# Side-chain swaps in an antibody Fv against 6-carboxy-5,6,7,8-tetrahydropterin synthase

The target was 6-carboxy-5,6,7,8-tetrahydropterin synthase from Lewinellaceae, possibly just one domain of it. The site combined a charged helical face with neighboring loops bearing acidic and hydrophobic side chains.

Target sequence: MHYLTRRETFNAAHKLAVKDWPDDKNKEIFGKCANHNWHGHNYDLRVTVSGTPDPMTGFVLDAKKLSDLVRREVVDKLDHSNLNLDIDWFADGKQPTTENLTTQIFQRLEAGVAELGASLYRVRLYETENIYADYYGPAGRK

Starting Fv: VH: EVQLVESGGGLVQPGGSLRLSCAASGFTVTKSILHWVRQAPGKGLEWVAATNLSWDLYTYADSVKGRFTISADTSKNTAYLQMNSLRAEDTAVYYCARYTPEPPGETHYWGQGTLVTVSS VL: DIQMTQSPSSLSASVGDRVTITCRASQSVYSRLAWYQQKPGKAPKLLIYSASYLASGVPSRFSGSRSGTDFTLTISSLQPEDFATYYCQQFGSGSTFGQGTKVEIK

Predicted structure:
């Protein structure tokens, strides 16, 4: 079993707030992400796929097609957007936290990665250099 | 199936009011981003407003700010555009649209539109 | 508001011609731009999203591209059903349509 990781970056803004909470509770729980003004992040996205290298080519999958998939389904939709205002992924009211964004990205890539002949292993999303979330899918690791 | 049906258009005098409805089926309005777009007869498209109801977010074009208000009735799965202080230049066909990604790709859903005529 | 300058406002073309329509944004909208086709009496139909991606069910003769603030819709070989009016729409800051390009049969 071999793993291949594709890295992409994008910028997006969000606000974290529970609608029915007073402002001071939202500030206590979400900190600066509950600010009146939108808060932006430069996200670093790492998409890891798994598979067996093709005996003839040596590749787990076509890396160009993986890049195209990730850009089409995620990066070019989210880049320079407002996750609360512009993106319907959180229109159901789920907070656009890094964890929830990581889950949404996994769900939107899984079928496309399968069509390329590999399995989506993990989505890793950095909201800062020091803070990231990992999601391994509903079944988890392994 | 996703469908949007606008209604409530008609003839109204300048300074009057009118409420348009956007009835949705196949999806929930409180889990979607909705847009209102209008088109004056023989003219191009003009964006009017957008809403994300679950976040209580509303954006309006400068030409309608202060006069138009979006609301919804979740029990009827319907969004509304309340139009006040109507002017002749508000005469148009009004569309509601759902801009939603669908994996793979993206799909936009539009109603067939409802005509508003503002004339004395 | 971001201004979208669409050109030409109209053009005449024959079946099989290559058609190019442009939109220029007054400031950067990144790739947050869509292209639509509209036929008389009908609602607009999405052709291109995120500047360059083909919407579901749209023929591959349609394509979109971006260079900075300049956006291009191309129809590689015009078909009889492609005679319509075309619009760009930006989502970079609020939303704005271009004024439209009417494509007519020569």
């Amino acid at each position: 079993m071999h793993y291949l990781t594709r890295r992409e970056t994008f910028n997006a803004a969000h606000k974290l707030a529970v609608k029915d909470w007073p402002d001071d509770k939202n500030k206590e729980i979400f900190g600066k992400c509950a600010n009146h003004n939108w808060h932006g992040h430069n996200y670093d996205l790492r998409v890891t796929v798994s598979g067996t290298p093709d005996p003839m080519t040596g590749f787990v999958l076509d890396a160009k097609k993986l890049s195209d998939l990730v850009r089409r389904e995620v990066v070019d939709k989210l880049d320079h957007s407002n996750l609360n205002l512009d993106i319907d992924w959180f229109a159901d009211g789920k907070q656009p936290t890094t964890e929830n964004l990581t889950t949404q990205i996994f769900q939107r890539l899984e079928a496309g990665v399968a069509e390329l002949g590999a399995s989506l292993y993990r989505v890793r999303l950095y909201e800062t250099e020091n803070i990231y979330a990992d999601y391994y899918g509903p079944a988890g690791r392994k | 199936e996703v469908q949007l049906v606008e209604s409530g258009g008609g003839l109204v005098q300048p300074g009057g009011s009118l409420r348009l409805s956007c009835a949705a089926s196949g999806f929930t309005v409180t889990k979607s981003i909705l847009h209102w777009v209008r088109q004056a007869p023989g003219k191009g498209l003009e964006w009017v407003a957008a809403t994300n109801l679950s976040w209580d977010l509303y954006t309006y074009a400068d030409s309608v700010k202060g006069r138009f208000t979006i609301s919804a009735d979740t029990s009827k799965n319907t969004a509304y555009l309340q139009m006040n202080s109507l002017r002749a230049e508000d005469t148009a066909v009004y569309y509601c649209a759902r801009y939603t990604p669908e994996p793979p790709g993206e799909t936009h859903y539009w109603g067939q539109g409802t005509l508003v005529t503002v004339s004395s | 508001d971001i201004q979208m300058t669409q050109s030409p406002s109209s053009l005449s073309a024959s079946v099989g011609d290559r058609v190019t329509i442009t939109c220029r944004a007054s400031q950067s909208v990144y790739s947050r731009l869509a292209w639509y086709q509209q036929k008389p009496g009908k609602a607009p139909k999405l052709l291109i999203y995120s500047a360059s991606y083909l919407a579901s069910g749209v023929p591959s003769r349609f394509s979109g591209s971006r260079s900075g603030t300049d956006f291009t819709l191309t129809i590689s070989s015009l078909q009889p059903e492609d005679f319509a009016t075309y619009y760009c729409q930006q989502f970079g800051s609020g939303s704005t349509f271009g004024q439209g390009t009417k494509v007519e049969i020569k």

None of these binders was made or assayed, so all structures and binding effects are predictions. Numbering is sequential along each chain. Binder residues are marked VH or VL, and "the parent" means the best design at the time.

## Trial 1: VH S54D/P103L and VL Y49N

VH S54 hydrogen-bonded to the target's A91 backbone, VH P103 grazed target E73 and R108, and VL Y49 lay against target K77. Carrying these swaps, the binder was predicted to attach much less firmly. No reliable pose emerged. An aspartate near target D92 may have been repelled, but the swaps were not separated.

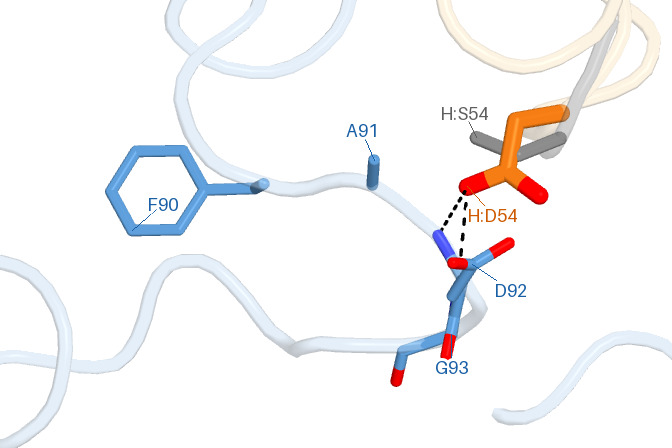
VH S54D near target F90, A91, D92 and G93, with the old side chain gray, the new one orange and target residues blue. Here and below, any dashes link polar atoms that lie close in one sampled model; a bond that most other predictions lack is treated as absent in the text.

## Trial 2: VH T100K and VL R32L/Y53E

VH T100 brushed target D88. VL R32 salt-bridged target D86 and hydrogen-bonded to the target's K77 backbone, while VL Y53 rested on target R72 and D76. With these swaps, predicted binding weakened sharply, leaving no trustworthy pose. Leucine cannot form a salt bridge, and glutamate would face the acidic target D76, so either could have contributed.

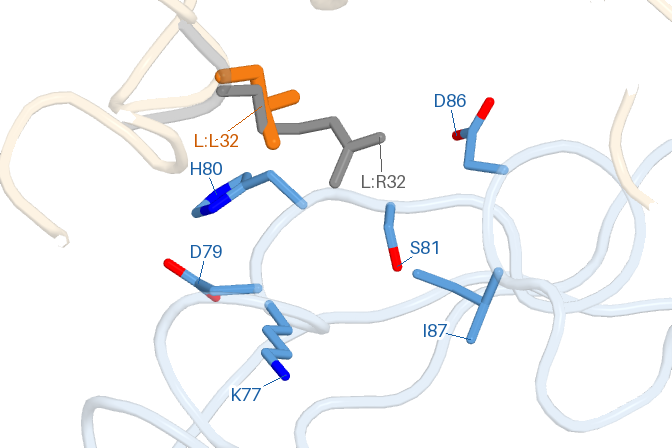
VL R32L overlaid on the earlier pose, near target K77, H80, S81 and D86.

## Trial 3: VL Y53D

Besides packing on target R72 and D76, VL Y53 hydrogen-bonded to the latter. In the Y53D variant, predicted recognition was far poorer than in the parent. The complex could not be placed with confidence. Losing the ring and bringing a negative charge toward target D76 probably both hurt.

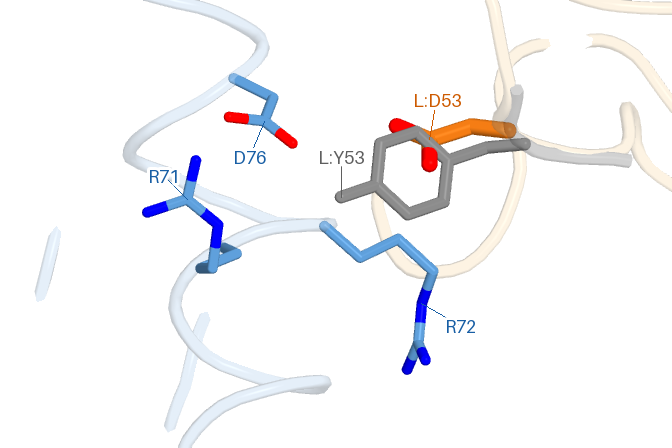
VL Y53D overlaid on the earlier pose, near target R71, R72 and D76.

## Trial 4: VH W55Y/E102G/P104Y

VH W55 lay across target N84, G93, Q95 and P96 and hydrogen-bonded to the target's F90 backbone. VH E102 had no stable partner, and VH P104 skimmed target R72 and E73. Our calculations indicated that these swaps favored complex formation, and the variant became the parent.

VH Y55 kept target N84 and G93 and bonded to the target's K94 backbone, while VH G102 and Y104 made no lasting contact. VH L53 and VL S50 gained hydrogen bonds, and VH G105 lost its bonds to target E73 and K77. Shedding a glutamate near this acid-rich surface may have helped, but no swap could be credited alone.

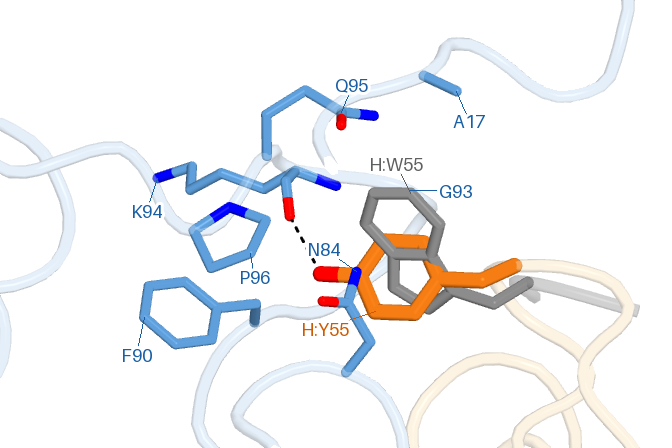
VH W55Y near target N84, F90, G93, K94, Q95 and P96.

## Trial 5: VH L53F/Y55F and VL R32P

The VH L53 backbone bonded to target K19, VH Y55 bonded to the target's K94 backbone, and VL R32 paired with target D86. Carrying these swaps, the binder was expected to hold less firmly.

VH F53 kept the backbone bond. VH F55 packed on target G93, Q95 and P96 but had no hydroxyl to offer, and VL P32 only grazed target H80. VH I33 also slipped off target D86 and I87. The lost polar links were a likely cause.

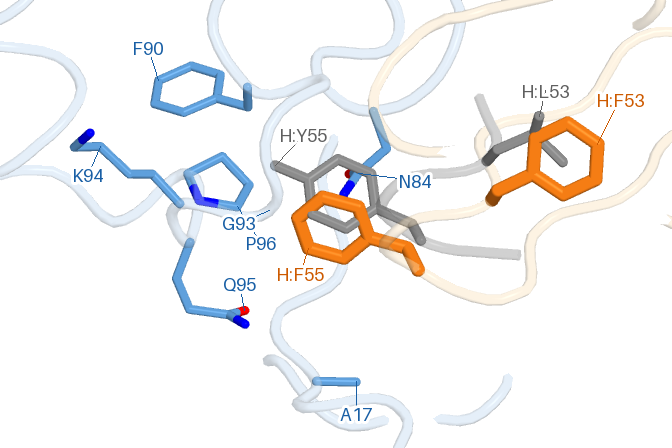
VH Y55F and L53F with target N84, G93, K94, Q95 and P96.

## Trial 6: VH S32F/L53Q and VL R32D

VH S32 had no steady partner, VH L53 reached target K19 through its backbone, and VL R32 touched target H80, S81 and D86. With these swaps, computed binding fell steeply and no dependable pose remained. Turning the salt bridge to target D86 into two facing acids was the obvious suspect, though the VH swaps may have added to it.

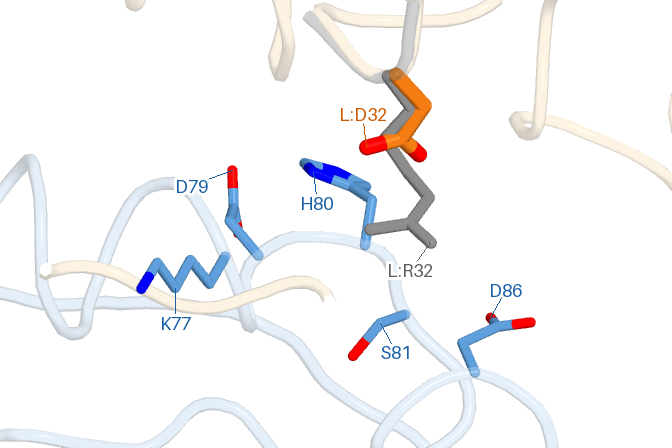
VL R32D overlaid on the earlier pose, near target K77, H80, S81 and D86.

## Trial 7: VH T30R/T100K and VL Y49D

All three old residues made only glancing contact: VH T30 with target D92, VH T100 with target D88, and VL Y49 with target R72 and K77. In this variant, modelled recognition was much poorer than in the parent. No convincing pose was found, and such light contacts did not explain why.

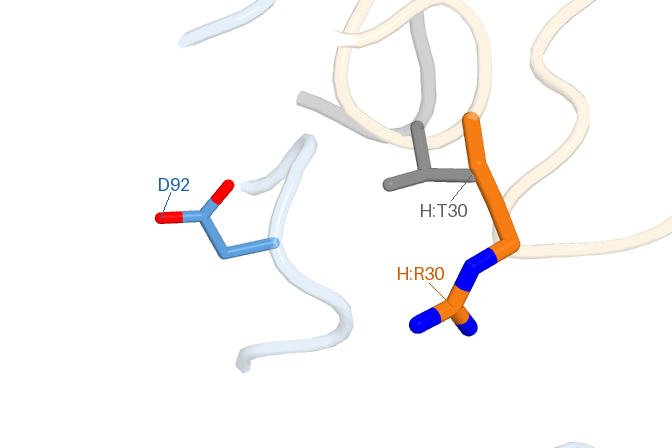
VH T30R near target D92.

## Trial 8: VH L53G

VH L53 bonded to target K19 using only its backbone. Our calculations indicated that L53G strongly disfavored complex formation, with no reliable pose. Glycine could make the same bond, so the contacts gave no explanation. Perhaps the leucine helped hold CDR-H2 in shape and glycine left it too flexible.

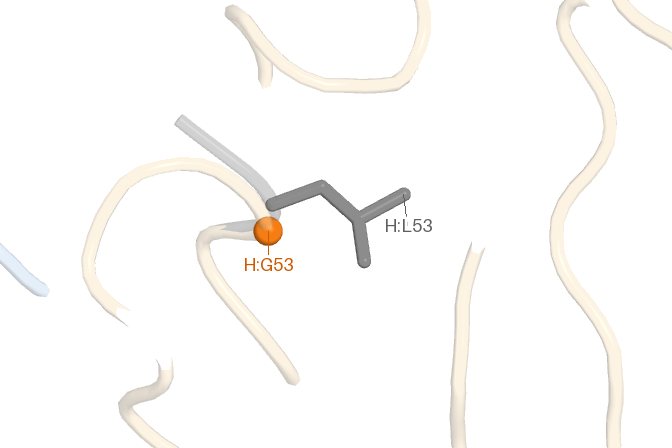
VH L53G overlaid on the earlier pose, with no target residue close enough to draw.

## Trial 9: VH P101S

VH P101 sat against target D88. Carrying P101S, the binder was predicted to attach more firmly, and this became the parent.

The serine packed on target K77 and made a backbone hydrogen bond to target D88, plausibly using the amide hydrogen that proline lacks. VH G102 gained a bond to target K77 and VH S54 one to the target's D92 backbone, while the bonds from VH L53 and VL S50 disappeared.

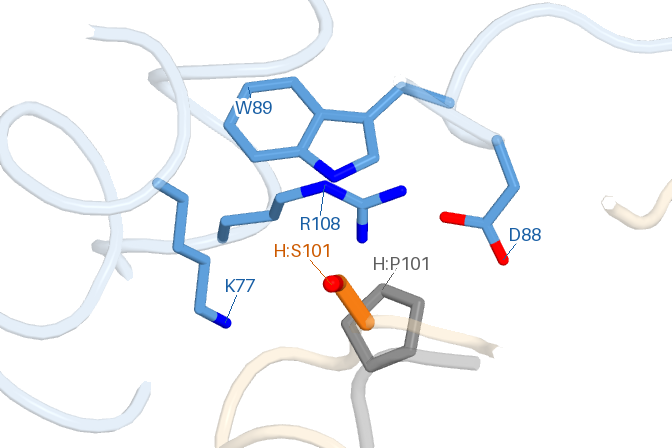
VH P101S among target K77, D88, W89 and R108.

## Trial 10: VH D56E/T100V and VL S52R

VH D56 salt-bridged target K19, VH T100 now hydrogen-bonded to target D88, and VL S52 had no regular partner. With these swaps, predicted binding improved, and all three were carried forward.

VH E56 preserved its salt bridge, VH V100 merely brushed target D88, and VH S101 stopped packing on target K77. VL R52 added a salt bridge to target D76, which may have outweighed the losses, although it was not tried alone.

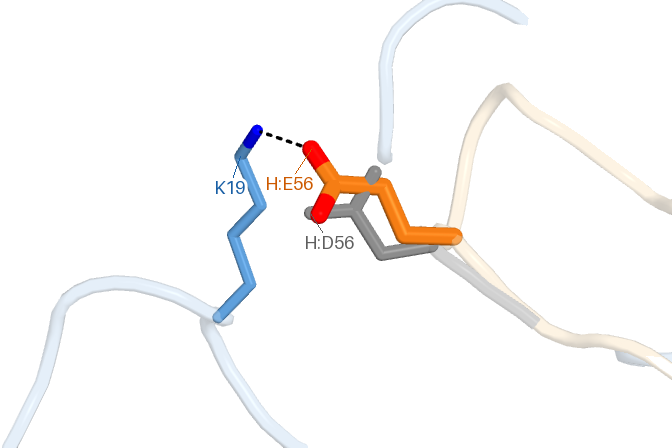
VH D56E beside target K19.

## Trial 11: VH G105S

VH G105 had no stable contact by this point. In the G105S variant, computed recognition was better than in the parent, which it replaced.

The serine itself only skimmed target K77, but neighboring VH Y104 now packed on target L69 and E73 and bonded to the target's R108 backbone. Serine allows fewer backbone shapes than glycine, so it probably steadied CDR-H3 with the tyrosine against the helices.

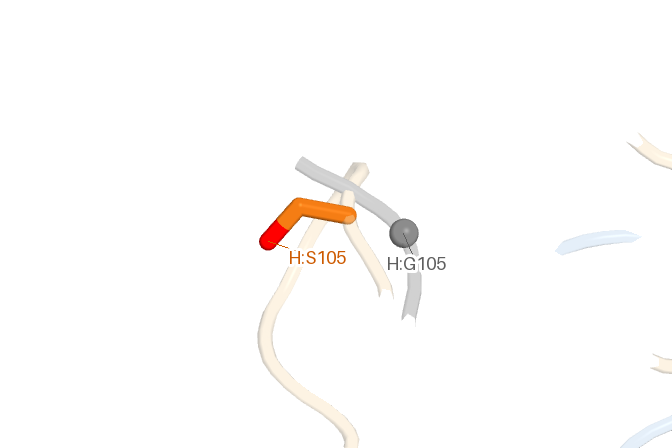
VH G105S, with no target residue close enough to draw.

## Trial 12: VL S50G

VL S50 packed against target D76. Our calculations indicated that S50G disfavored complex formation. Glycine lost that contact, VH P103 left target R108, and VH Y104 lost its packing on target L69 and its bond to target R108. The small serine may have helped seat both chains on the helices.

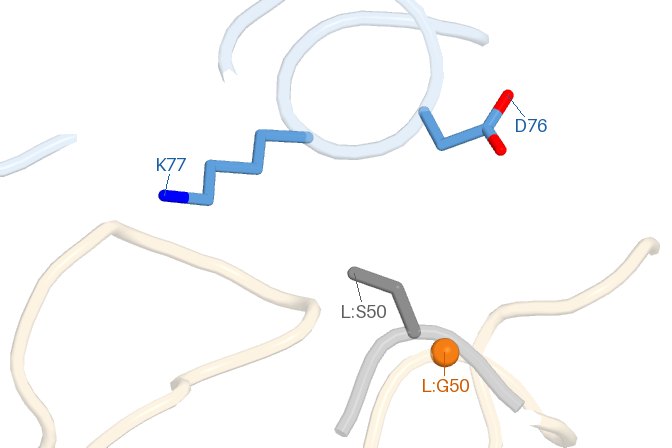
VL S50G near target D76 and K77.

## Trial 13: VH V100R

VH V100 lay at the edge of target D88. Carrying V100R, the binder was expected to attach about as firmly, so the parent stayed.

Arginine also just grazed target D88 and formed no salt bridge, suggesting that a nearby opposite charge was not enough without suitable geometry. New contacts from VH T59 to target L85 and VH Y104 to target L109 brought no clear benefit.

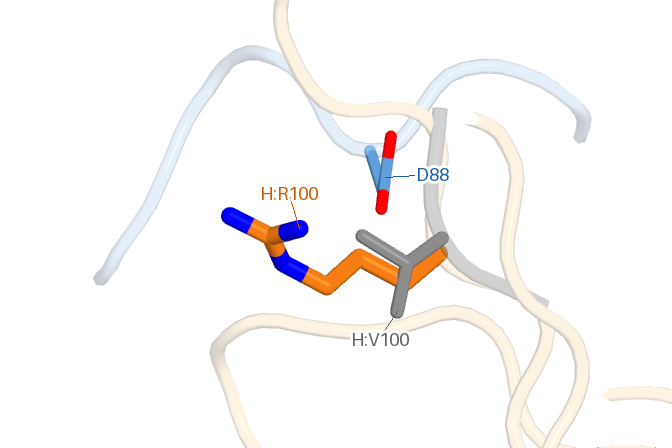
VH V100R near target D88.

## Trial 14: VL R32Y/Y49N/Y53D

VL R32 held target K77, S81 and D86, VL Y49 brushed target R72 and K77, and VL Y53 engaged target R72 and D76. With these swaps, predicted binding weakened greatly, and no credible pose survived. VL Y53D had done as much alone in an earlier parent, and losing the arginine's salt bridge may have compounded it.

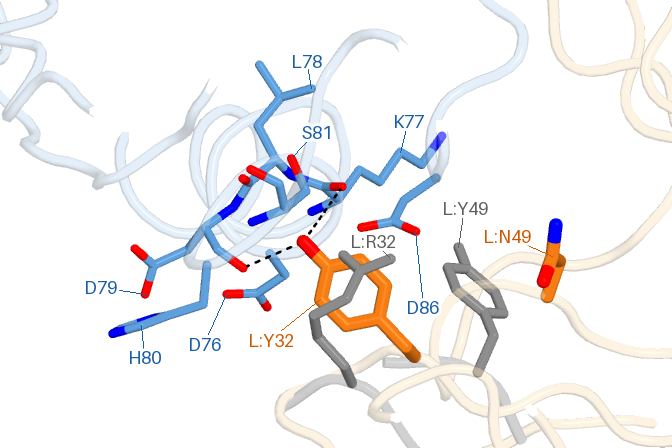
VL R32Y and Y49N near target D76, K77, H80, S81 and D86.

## Trial 15: VH K31R/L57V and VL R52S

VH K31 salt-bridged target D92, and VH L57 packed on target W38, N84 and L85. VL R52 paired with target D76 but also sat near the like-charged target R71. In this variant, modelled recognition was poorer than in the parent.

VH R31 kept its salt bridge, the shorter VH V57 no longer reached target N84, and VL S52 lost contact. These losses apparently outweighed extra CDR-H2 packing on target L85 and P96.

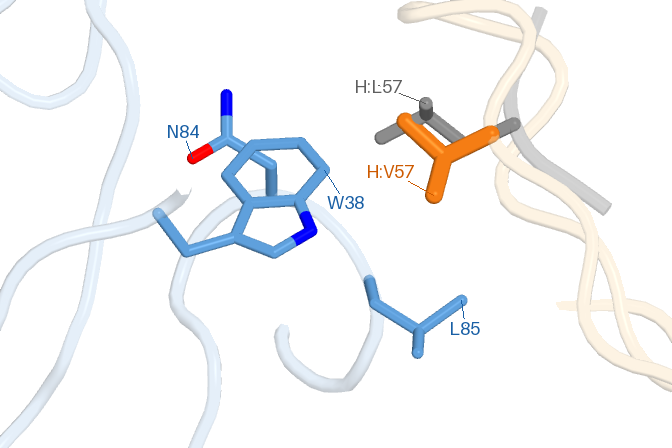
VH L57V against target W38, N84 and L85.

## Trial 16: VH N52S/T59M/V100R

VH N52 bonded to the target's N84 backbone, while VH T59 and V100 lightly touched target L85 and D88, respectively. Our calculations indicated that these swaps were roughly neutral toward complex formation, and they were not kept.

VH S52 retained the bond, both it and VH M59 packed on target L85, and VH R100 stayed peripheral. Meanwhile, VH K31 lost its salt bridge and VH Y104 its bond to target A111, so gains and losses seemed to cancel.

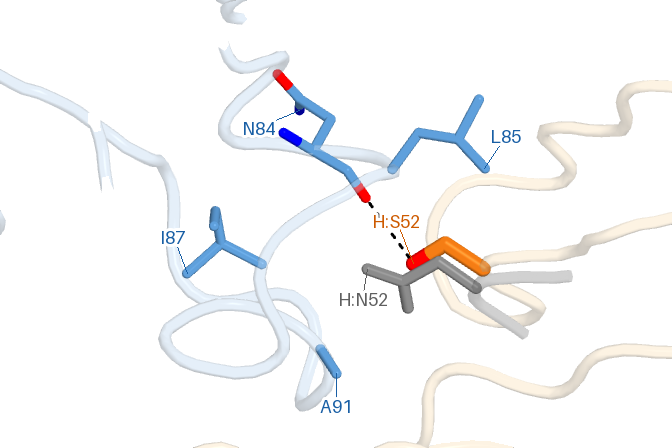
VH N52S near target N84, L85, I87 and A91.

## The final design and what the target wants

The best design came from trial 11 and carried VH W55Y/D56E/T100V/P101S/E102G/P104Y/G105S and VL S52R. It was predicted to bind far better than the start, with a confidently modelled interface.

Final Fv: VH: EVQLVESGGGLVQPGGSLRLSCAASGFTVTKSILHWVRQAPGKGLEWVAATNLSYELYTYADSVKGRFTISADTSKNTAYLQMNSLRAEDTAVYYCARYVSGPYSETHYWGQGTLVTVSS VL: DIQMTQSPSSLSASVGDRVTITCRASQSVYSRLAWYQQKPGKAPKLLIYSARYLASGVPSRFSGSRSGTDFTLTISSLQPEDFATYYCQQFGSGSTFGQGTKVEIK

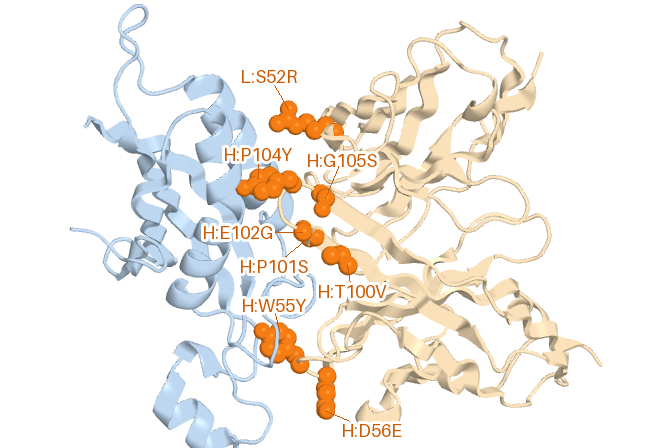
The final complex, with the target pale blue, the binder pale orange and side chains changed from the start as orange spheres.

On the target's loops, the predictions favored complementary charges: VL R32 at target D86, VH K31 at target D92, and an acid at VH 56 for target K19. Every variant replacing VL R32 fared worse, though each had other swaps too. The preferred design also laid hydrophobic VH I33 over target D86 to D88 and VH L57 over target W38 and L85, with VH N52, S54 and Y55 hydrogen-bonding to the loop backbone.

On the helices, the predictions favored VL S50, R52 and Y53 around target D76. Serines at VH 101 and 105 each helped, the first bonding to target K77, D88 and R108, the second apparently settling VH Y104 against target L69, E73, A111 and G112.

The clearest things to avoid were aspartate at VL 53 and glycine at VH 53 or VL 50, each of which lowered predicted binding alone. Arginine at VH 100 offered no computed gain, and neither did extra packing on target L85 when other contacts were lost with it.